User: How does a binder grip a surface made largely of serine, glycine and asparagine, with many hydrogen-bonding groups but little grease to bury? My target is an adhesin domain-containing protein from Cyclobacteriaceae, and my binder is a helical minibinder of 69 residues.

Target: MKDSTINFIAFSFLLFFASVQQVSAKVFADPYLTKEFTLNGKGNLDVETSGASIAVTGVSGNQVLVEMYVKRNGKTIESSDPEVEEFLEAYDLDISKSGNTISVKVKKKSSSIWRRGNNLNLSFKVQVPTDISSDFQSSGGSISMSGLAGDQRIATSGGSIRIENASGTVVSKSSGGSFSLNDFDGEVDIQTSGGSVKIDGLEGELKINTSGGSVTLEDISGSIDANTSGGSIRAKLLGVDDDLSFRSSGGSISAIVPSGLGLDLDLRGGRVNSKFVNFDGEVKKDMIVGKMNGGGYLLSMQSSGGSINLEFMD

Starting binder: SYTDIVEQFWKDFEEAETPEEAIEVARDFLSRVRAREDEPDPDELEMVDNVIGQLLDLFPEPIEALLRE

Co-folded model of the target and the binder:
Amino acid sequence: MKDSTINFIAFSFLLFFASVQQVSAKVFADPYLTKEFTLNGKGNLDVETSGASIAVTGVSGNQVLVEMYVKRNGKTIESSDPEVEEFLEAYDLDISKSGNTISVKVKKKSSSIWRRGNNLNLSFKVQVPTDISSDFQSSGGSISMSGLAGDQRIATSGGSIRIENASGTVVSKSSGGSFSLNDFDGEVDIQTSGGSVKIDGLEGELKINTSGGSVTLEDISGSIDANTSGGSIRAKLLGVDDDLSFRSSGGSISAIVPSGLGLDLDLRGGRVNSKFVNFDGEVKKDMIVGKMNGGGYLLSMQSSGGSINLEFMD
Amino acid sequence: SYTDIVEQFWKDFEEAETPEEAIEVARDFLSRVRAREDEPDPDELEMVDNVIGQLLDLFPEPIEALLRE
Repeated sequence: MKDSTINFIAFSFLLFFASVQQVSAKVFADPYLTKEFTLNGKGNLDVETSGASIAVTGVSGNQVLVEMYVKRNGKTIESSDPEVEEFLEAYDLDISKSGNTISVKVKKKSSSIWRRGNNLNLSFKVQVPTDISSDFQSSGGSISMSGLAGDQRIATSGGSIRIENASGTVVSKSSGGSFSLNDFDGEVDIQTSGGSVKIDGLEGELKINTSGGSVTLEDISGSIDANTSGGSIRAKLLGVDDDLSFRSSGGSISAIVPSGLGLDLDLRGGRVNSKFVNFDGEVKKDMIVGKMNGGGYLLSMQSSGGSINLEFMD
Repeated sequence: SYTDIVEQFWKDFEEAETPEEAIEVARDFLSRVRAREDEPDPDELEMVDNVIGQLLDLFPEPIEALLRE
């Protein structure tokens, strides 16, 4: 009889201990709240934030896990800290499921609440089934997605976007912040007024429009249509499987492609630098137009004020 | 480090007495971040983005203009 009471107390400790156990499994402290949901078939994730950071990871199965953390200076603070309750009073939180849609909504109650800033933020870790589509609307904060297969739409005023190990479609619109994408299969459409765009490992279609940001492209296979007004474009390509178009108004455009490819070239700029063999066409200081190695897909690099540089590897 | 830039921002922001001073502190912060040659790791990026998010909360139009520069 008494032994069963002791075992119940120990069992209760173990249940609470899953959230408090000496930092081994939870080296980075416990979440302030946890919500779990089940999706039936392909689901949707609808995120609306006022500056919260969110990391979404695709996992096997049909379960959704939403963990919210309160951080100071990049470190999770304990939910018992009196600053946490005061901080959270400024927010309306809605973490819920409706139909097959999971909503994570973080709304600051009033922009008229003026106070000296503090280094506190909300940070979400969300696990979803790999086959998911999402819609993000944010005023700031970091957005990270990993291992998703589906259609992702992102609209933010600021903050950074990072996508990796994913497939499907991405449509991103921002006023500022950086965009980074690694190891993607599918279609990507990025529009930003500022901020840099970095793509490393893409198979499919890429469209980029920015007013001021620089564009860095590496290890891309498929079509590219990249435009900037003030920034530079730098590309290193593993192959050319479709037409490529790079345009800038003020920046330089540099590309490295495999040697030995047949390409139609249309290179125009303030100064055009390239050294090639087996070329049939016109070569001027500001223009190179013609066929390399008998022609092929079009490589167009055009800048009004910048230099055009085409180099070859292997 | 990006952590040092963020820590300095909060010290300078605490000392700002007017919105105009706070916006200049924000400009200096963004300038220091943009001057870095290395990329931030994910934790560093979250700290930087938290600053930007709070600035957008307080001064949406001026900060959006700085982000577009």

Reply: Generally, it must fit closely and replace the hydrogen bonds those groups make with water. Every structure and binding outcome here comes from computation, not experiment. Each step edits the reference, meaning the best design so far, and is judged against it.

User: The first step puts glutamine in place of Glu14, phenylalanine in place of Leu45, aspartate in place of Glu64 and phenylalanine in place of Arg68. Does the modelled complex tighten or loosen?

Reply: It loosens greatly. Originally, Leu45 rests against target Ser160, Glu64 hydrogen-bonds to target Ser157, and Arg68 meets target Ser193. The variant cannot be placed reliably, so the cause is unclear.

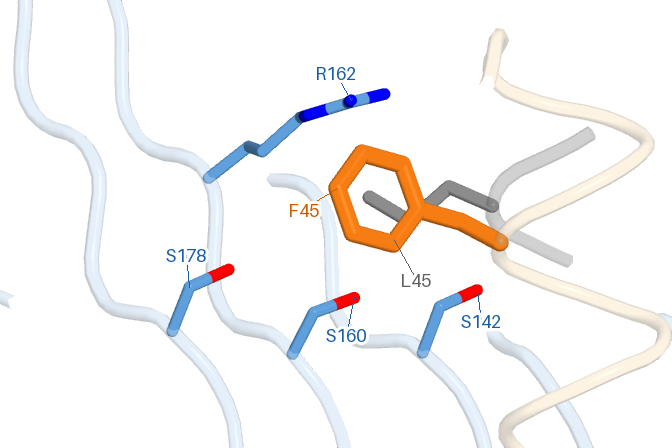
Phenylalanine in place of Leu45 near target Ser142 and Ser160, with the old side chain gray, the new orange and target residues blue. Each close-up shows one of several predicted models, with close polar atoms joined by dashes; the description keeps to bonds found in a majority of the models.

User: Say whether aspartate in place of Ala16, glutamine in place of Asp49 and asparagine in place of Gln54 hurt or help.

Reply: They hurt predicted binding. Asp49 hydrogen-bonds to the side chains of target Ser142 and Ser160, whereas glutamine keeps only the bond to the latter's backbone. Position 54 trades backbone bonds with target Asn118 and Leu120 for bonds with target Lys108 and Trp114. Either change may contribute.

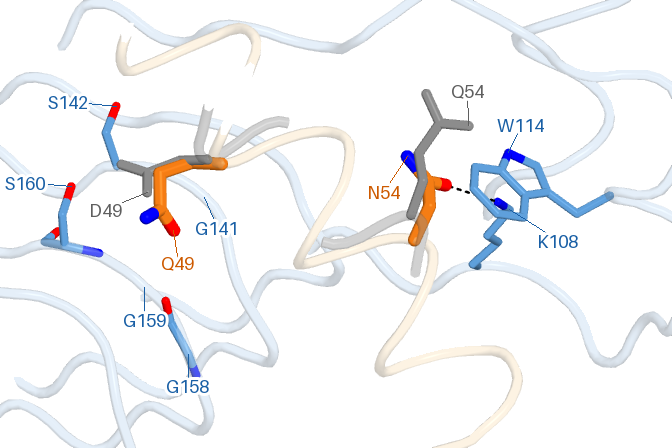
Glutamine in place of Asp49 and asparagine in place of Gln54, with target Lys108, Trp114, Ser142 and Ser160.

User: Is binding worse or better with aspartate in place of Glu39, glutamine in place of both Leu45 and Met47, and glutamate in place of Asp57?

Reply: Most likely neither, by prediction, so the reference stays. Asp39 gains a salt bridge to target Lys198, position 57 moves from target Lys108 to Ser50, and position 47 loses target Gly74. New polar contacts need not bring a net gain.

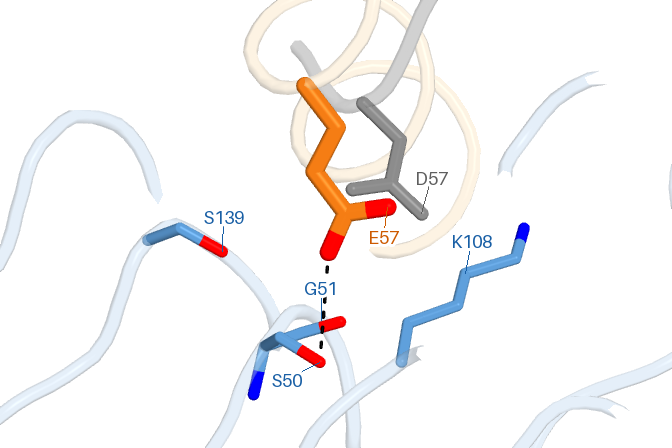
Glutamate in place of Asp57, with target Ser50 and Lys108.

User: Does the binder lose affinity with glutamine in place of both Leu45 and Arg68, and alanine in place of Leu58?

Reply: No, it gains predicted affinity and becomes the reference. Positions 45, 58 and 68 keep their respective target partners, Ser160, Trp114 and Ser193, while binder Glu64 adds a hydrogen bond to target Ser175. No single edit can take the credit.

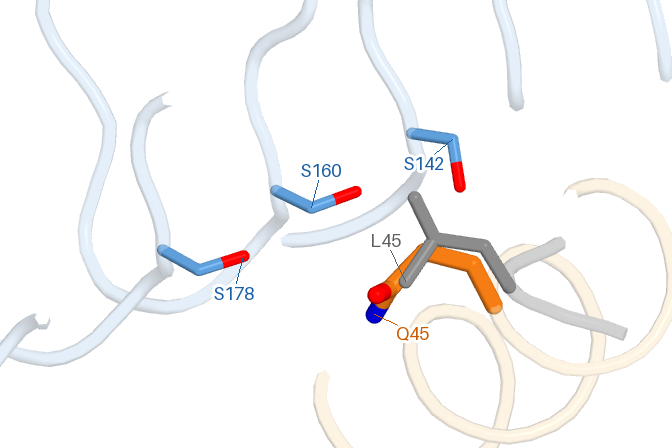
Glutamine in place of Leu45, with target Ser142, Ser160 and Ser178.

User: What happens to affinity with arginine back in place of Gln68?

Reply: Computed affinity holds steady, and Gln68 stays. Both side chains lie against target Ser193, which suggests the preceding gain owes more to position 45, position 58 or both.

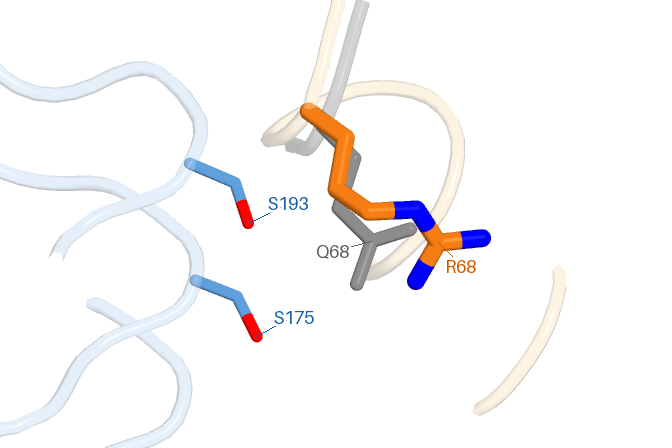
Arginine in place of Gln68, with target Ser175 and Ser193.

User: Does tyrosine in place of Phe13 tighten or loosen the complex?

Reply: Neither, in the model, so Phe13 stays. Tyrosine keeps the contact with target Trp114 and hydrogen-bonds to its backbone. However, binder Asp49 and Gln54 lose bonds to the backbone of target Gly141 and Leu120, perhaps cancelling the benefit.

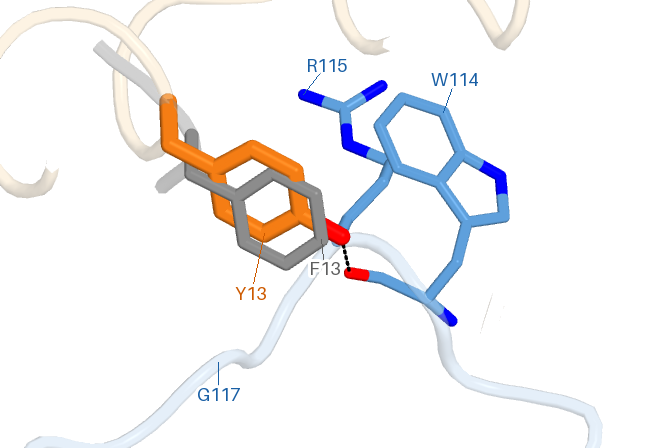
Tyrosine in place of Phe13, with target Trp114, Arg115 and Gly117.

User: Say whether glycine in place of Ala22 hurts or helps.

Reply: Neither, as predicted binding goes, and the reference stands. Gly22 grazes target Trp114, where alanine has no steady contact, while binder Ala58 loses its contact with that tryptophan.

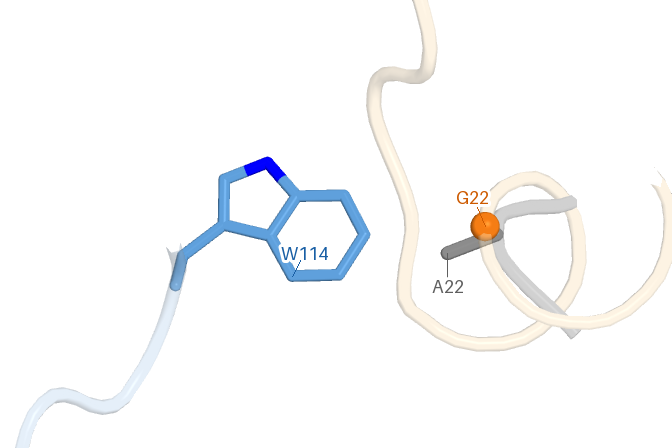
Glycine in place of Ala22, with target Trp114.

User: Is binding worse or better with glutamate in place of Asp49, glycine in place of Ala58 and isoleucine in place of Leu67?

Reply: Far worse, by prediction, and no dependable complex emerges. Asp49, on helix 3, fits closely against target Gly141, Ser142, Gly159 and Ser160. A longer acid might strain that fit, and glycine might weaken the helix, but the edits cannot be separated.

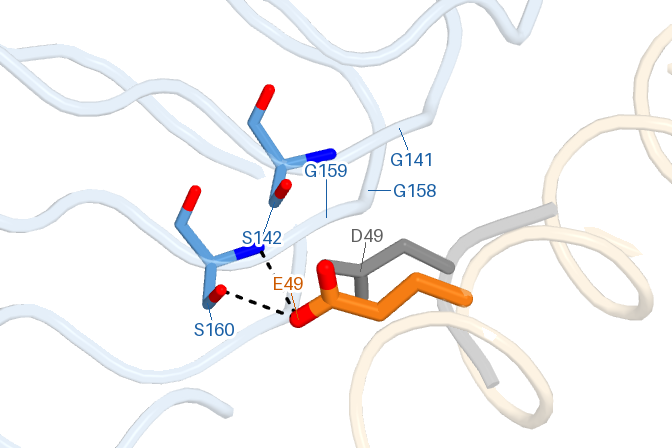
Glutamate in place of Asp49, with target Gly141, Ser142 and Ser160.

User: Is affinity lost with valine in place of Phe13, leucine in place of both Thr18 and Ala58, and lysine in place of Leu67?

Reply: Yes, predicted affinity drops sharply. Leu58 spreads across target Ser112, Ile113 and Trp114, and Lys67 bonds to the backbone of target Ser157. Yet binder Asp57, Glu64 and Gln68 lose contacts with target Lys108, Ser157 and Ser193, respectively. The new side chains may displace helices 3 and 4.

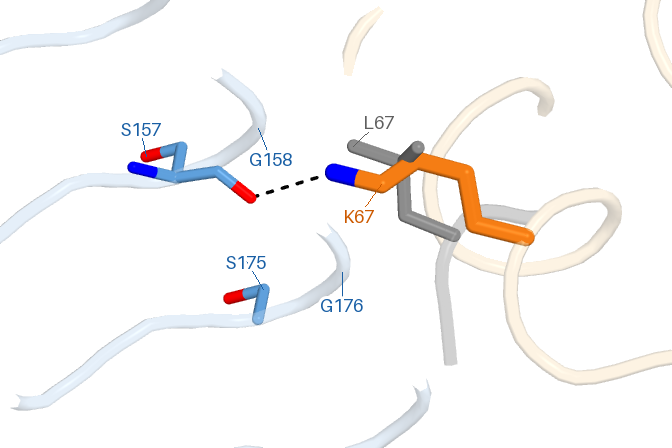
Lysine in place of Leu67, with target Ser157 and Gly176.

User: What happens to affinity with aspartate in place of Glu17, arginine in place of Glu46 and proline in place of Gly53?

Reply: Computed affinity falls steeply, leaving no trustworthy bound structure. Glu46 forms a salt bridge with target Lys71 and hydrogen-bonds to target Ser53, Asn121 and Ser123. Reversing its charge plausibly breaks this network, while proline could kink helix 3.

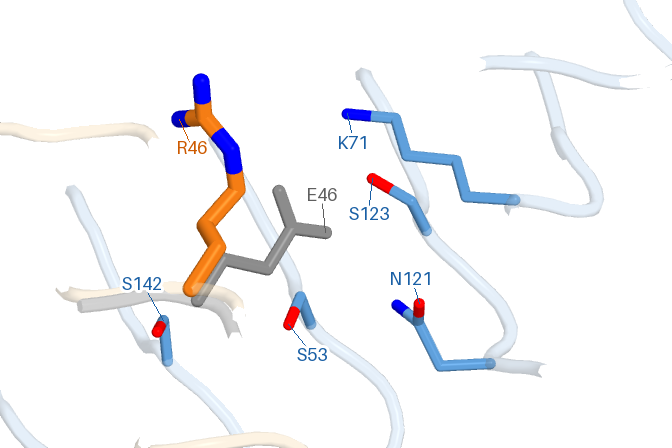
Arginine in place of Glu46, laid onto the earlier design's pose, with target Ser53, Lys71, Asn121 and Ser123.

User: Does valine in place of Leu56 tighten or loosen the complex?

Reply: It tightens the modelled complex and joins the reference. Both residues sit against target Ser139 and Ser157. With valine, binder Asp57 leaves target Lys108 to hydrogen-bond with target Ser139, and binder Leu67 settles against target Ser157 and Ser175. The shorter side chain probably lets its neighbours approach more closely.

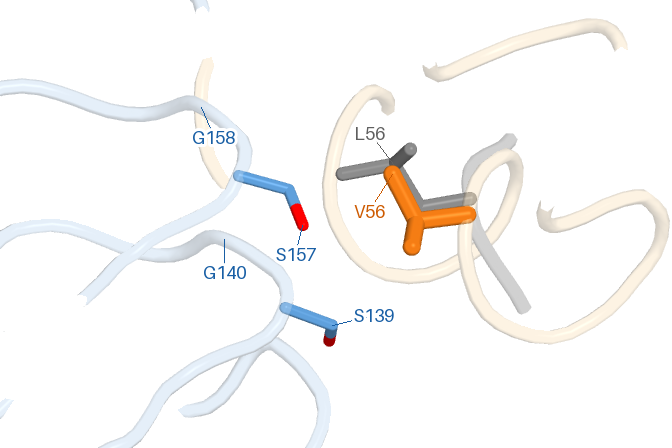
Valine in place of Leu56, with target Ser139 and Ser157.

User: Say whether this set hurts or helps: asparagine in place of Glu7, isoleucine in place of Phe13, tyrosine in place of Pro42 and glutamine in place of Met47.

Reply: It helps predicted binding, and all four edits carry forward. Asn7 and Gln47 gain hydrogen bonds to target Asn73 and Asn119, respectively, and binder Thr3 and Val6 close in on those asparagines. Position 13 shifts from target Trp114 to Ile113, while Tyr42 only skims the surface. These gains apparently outweigh hydrogen bonds lost by binder Glu46 and Gln54.

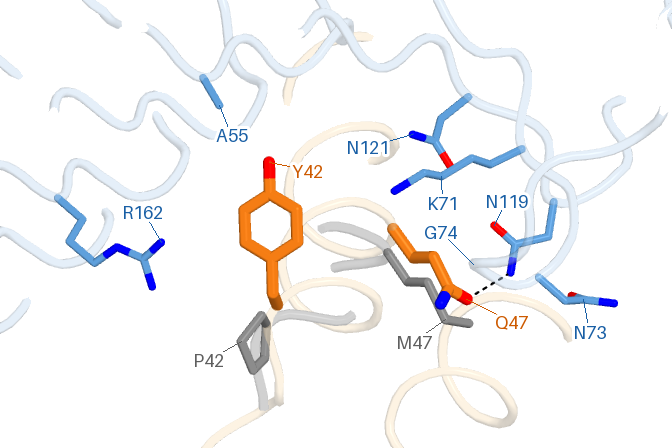
Glutamine in place of Met47 and tyrosine in place of Pro42, with target Lys71, Asn73 and Asn119.

User: Is binding worse or better with serine in place of Gln47?

Reply: Worse, the prediction says. Serine hardly reaches target Asn73 and Asn119, losing the hydrogen bond to the latter, and binder Thr3, Val6 and Asn7 lose their contacts there too. Glutamine's reach seems to help seat helix 1.

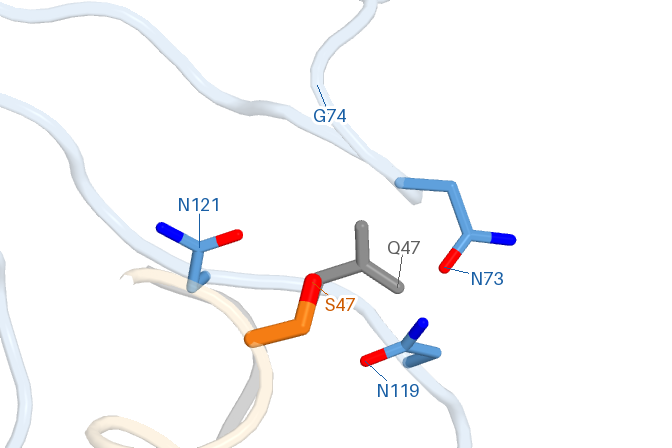
Serine in place of Gln47, with target Asn73 and Asn119.

User: Is affinity lost with leucine in place of Ala16, tyrosine in place of Gln47, alanine in place of Leu55 and tryptophan in place of Glu64?

Reply: Yes, a large loss is predicted, with no credible placement on the target. Gln47 bonds to target Asn119, and Glu64 to target Ser157 and Ser175. Bulky rings may suit those polar spots poorly, though the other edits could also matter.

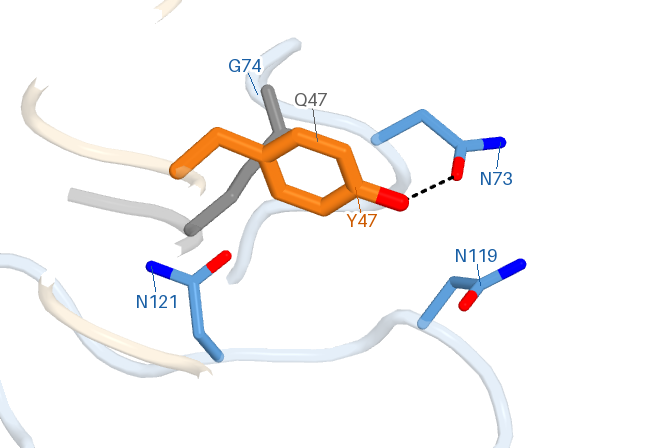
Tyrosine in place of Gln47, with target Asn73 and Asn119.

User: What happens to affinity with leucine in place of Val6, glutamate in place of Asp49, alanine in place of Asn50 and serine in place of Ala58?

Reply: Modelled affinity falls a long way. Glu49 keeps much of aspartate's network, but Ala50 loses the hydrogen bond to the backbone of target Leu120. Helix 1 also sheds contacts with target Asn73, Ile113 and Asn119, so the damage may be shared among several edits.

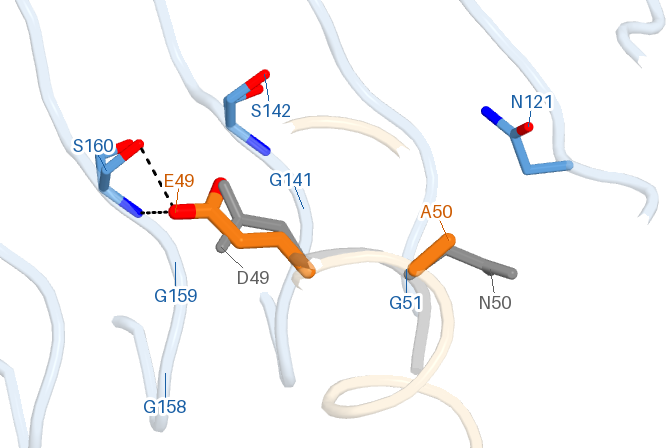
Glutamate in place of Asp49 and alanine in place of Asn50, with target Gly51, Asn121, Ser142 and Ser160.

User: Which design is best overall, and what does this target want?

Reply: The reference from step twelve, predicted to bind far better than the start. It carries Asn7, Ile13, Tyr42, Gln45, Gln47, Val56, Ala58 and Gln68.

Final binder: SYTDIVNQFWKDIEEAETPEEAIEVARDFLSRVRAREDEPDYDEQEQVDNVIGQLVDAFPEPIEALLQE

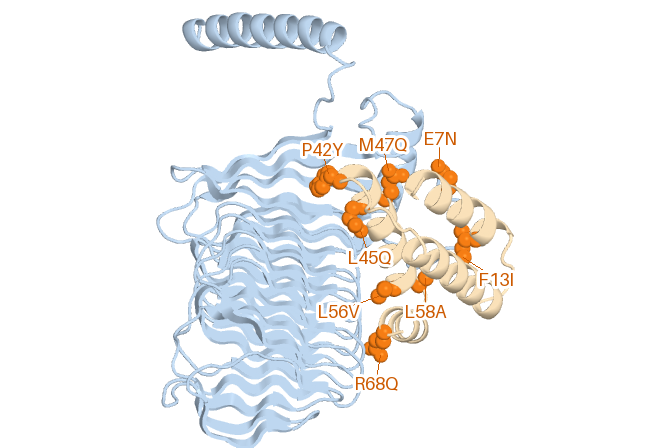
The whole final complex, with the target pale blue, the binder pale orange and side chains that differ from the start as orange spheres.

The predictions favor a closely seated, polar helix 3. Binder Glu46 pairs with target Lys71, Asp49 bonds to target Ser142 and Ser160, Asn50 reaches the target backbone, and the long amide of Gln47 meets target Asn73 and Asn119. Compact side chains suit the rest of this helix, most clearly Val56 and perhaps Gly53 and Ala58. On either side, binder Trp10 and Ile13 offer hydrophobic cover for target Ile113, and binder Glu64 accepts hydrogen bonds from target Ser157 and Ser175.

The predictions disfavor shortening Gln47 to serine. Less certainly, since these edits come in groups, they also argue against lengthening Asp49, removing the amide of Asn50, reversing the charge of Glu46, putting proline within helix 3 at position 53, and placing large rings at binder positions 45, 47, 64 or 68.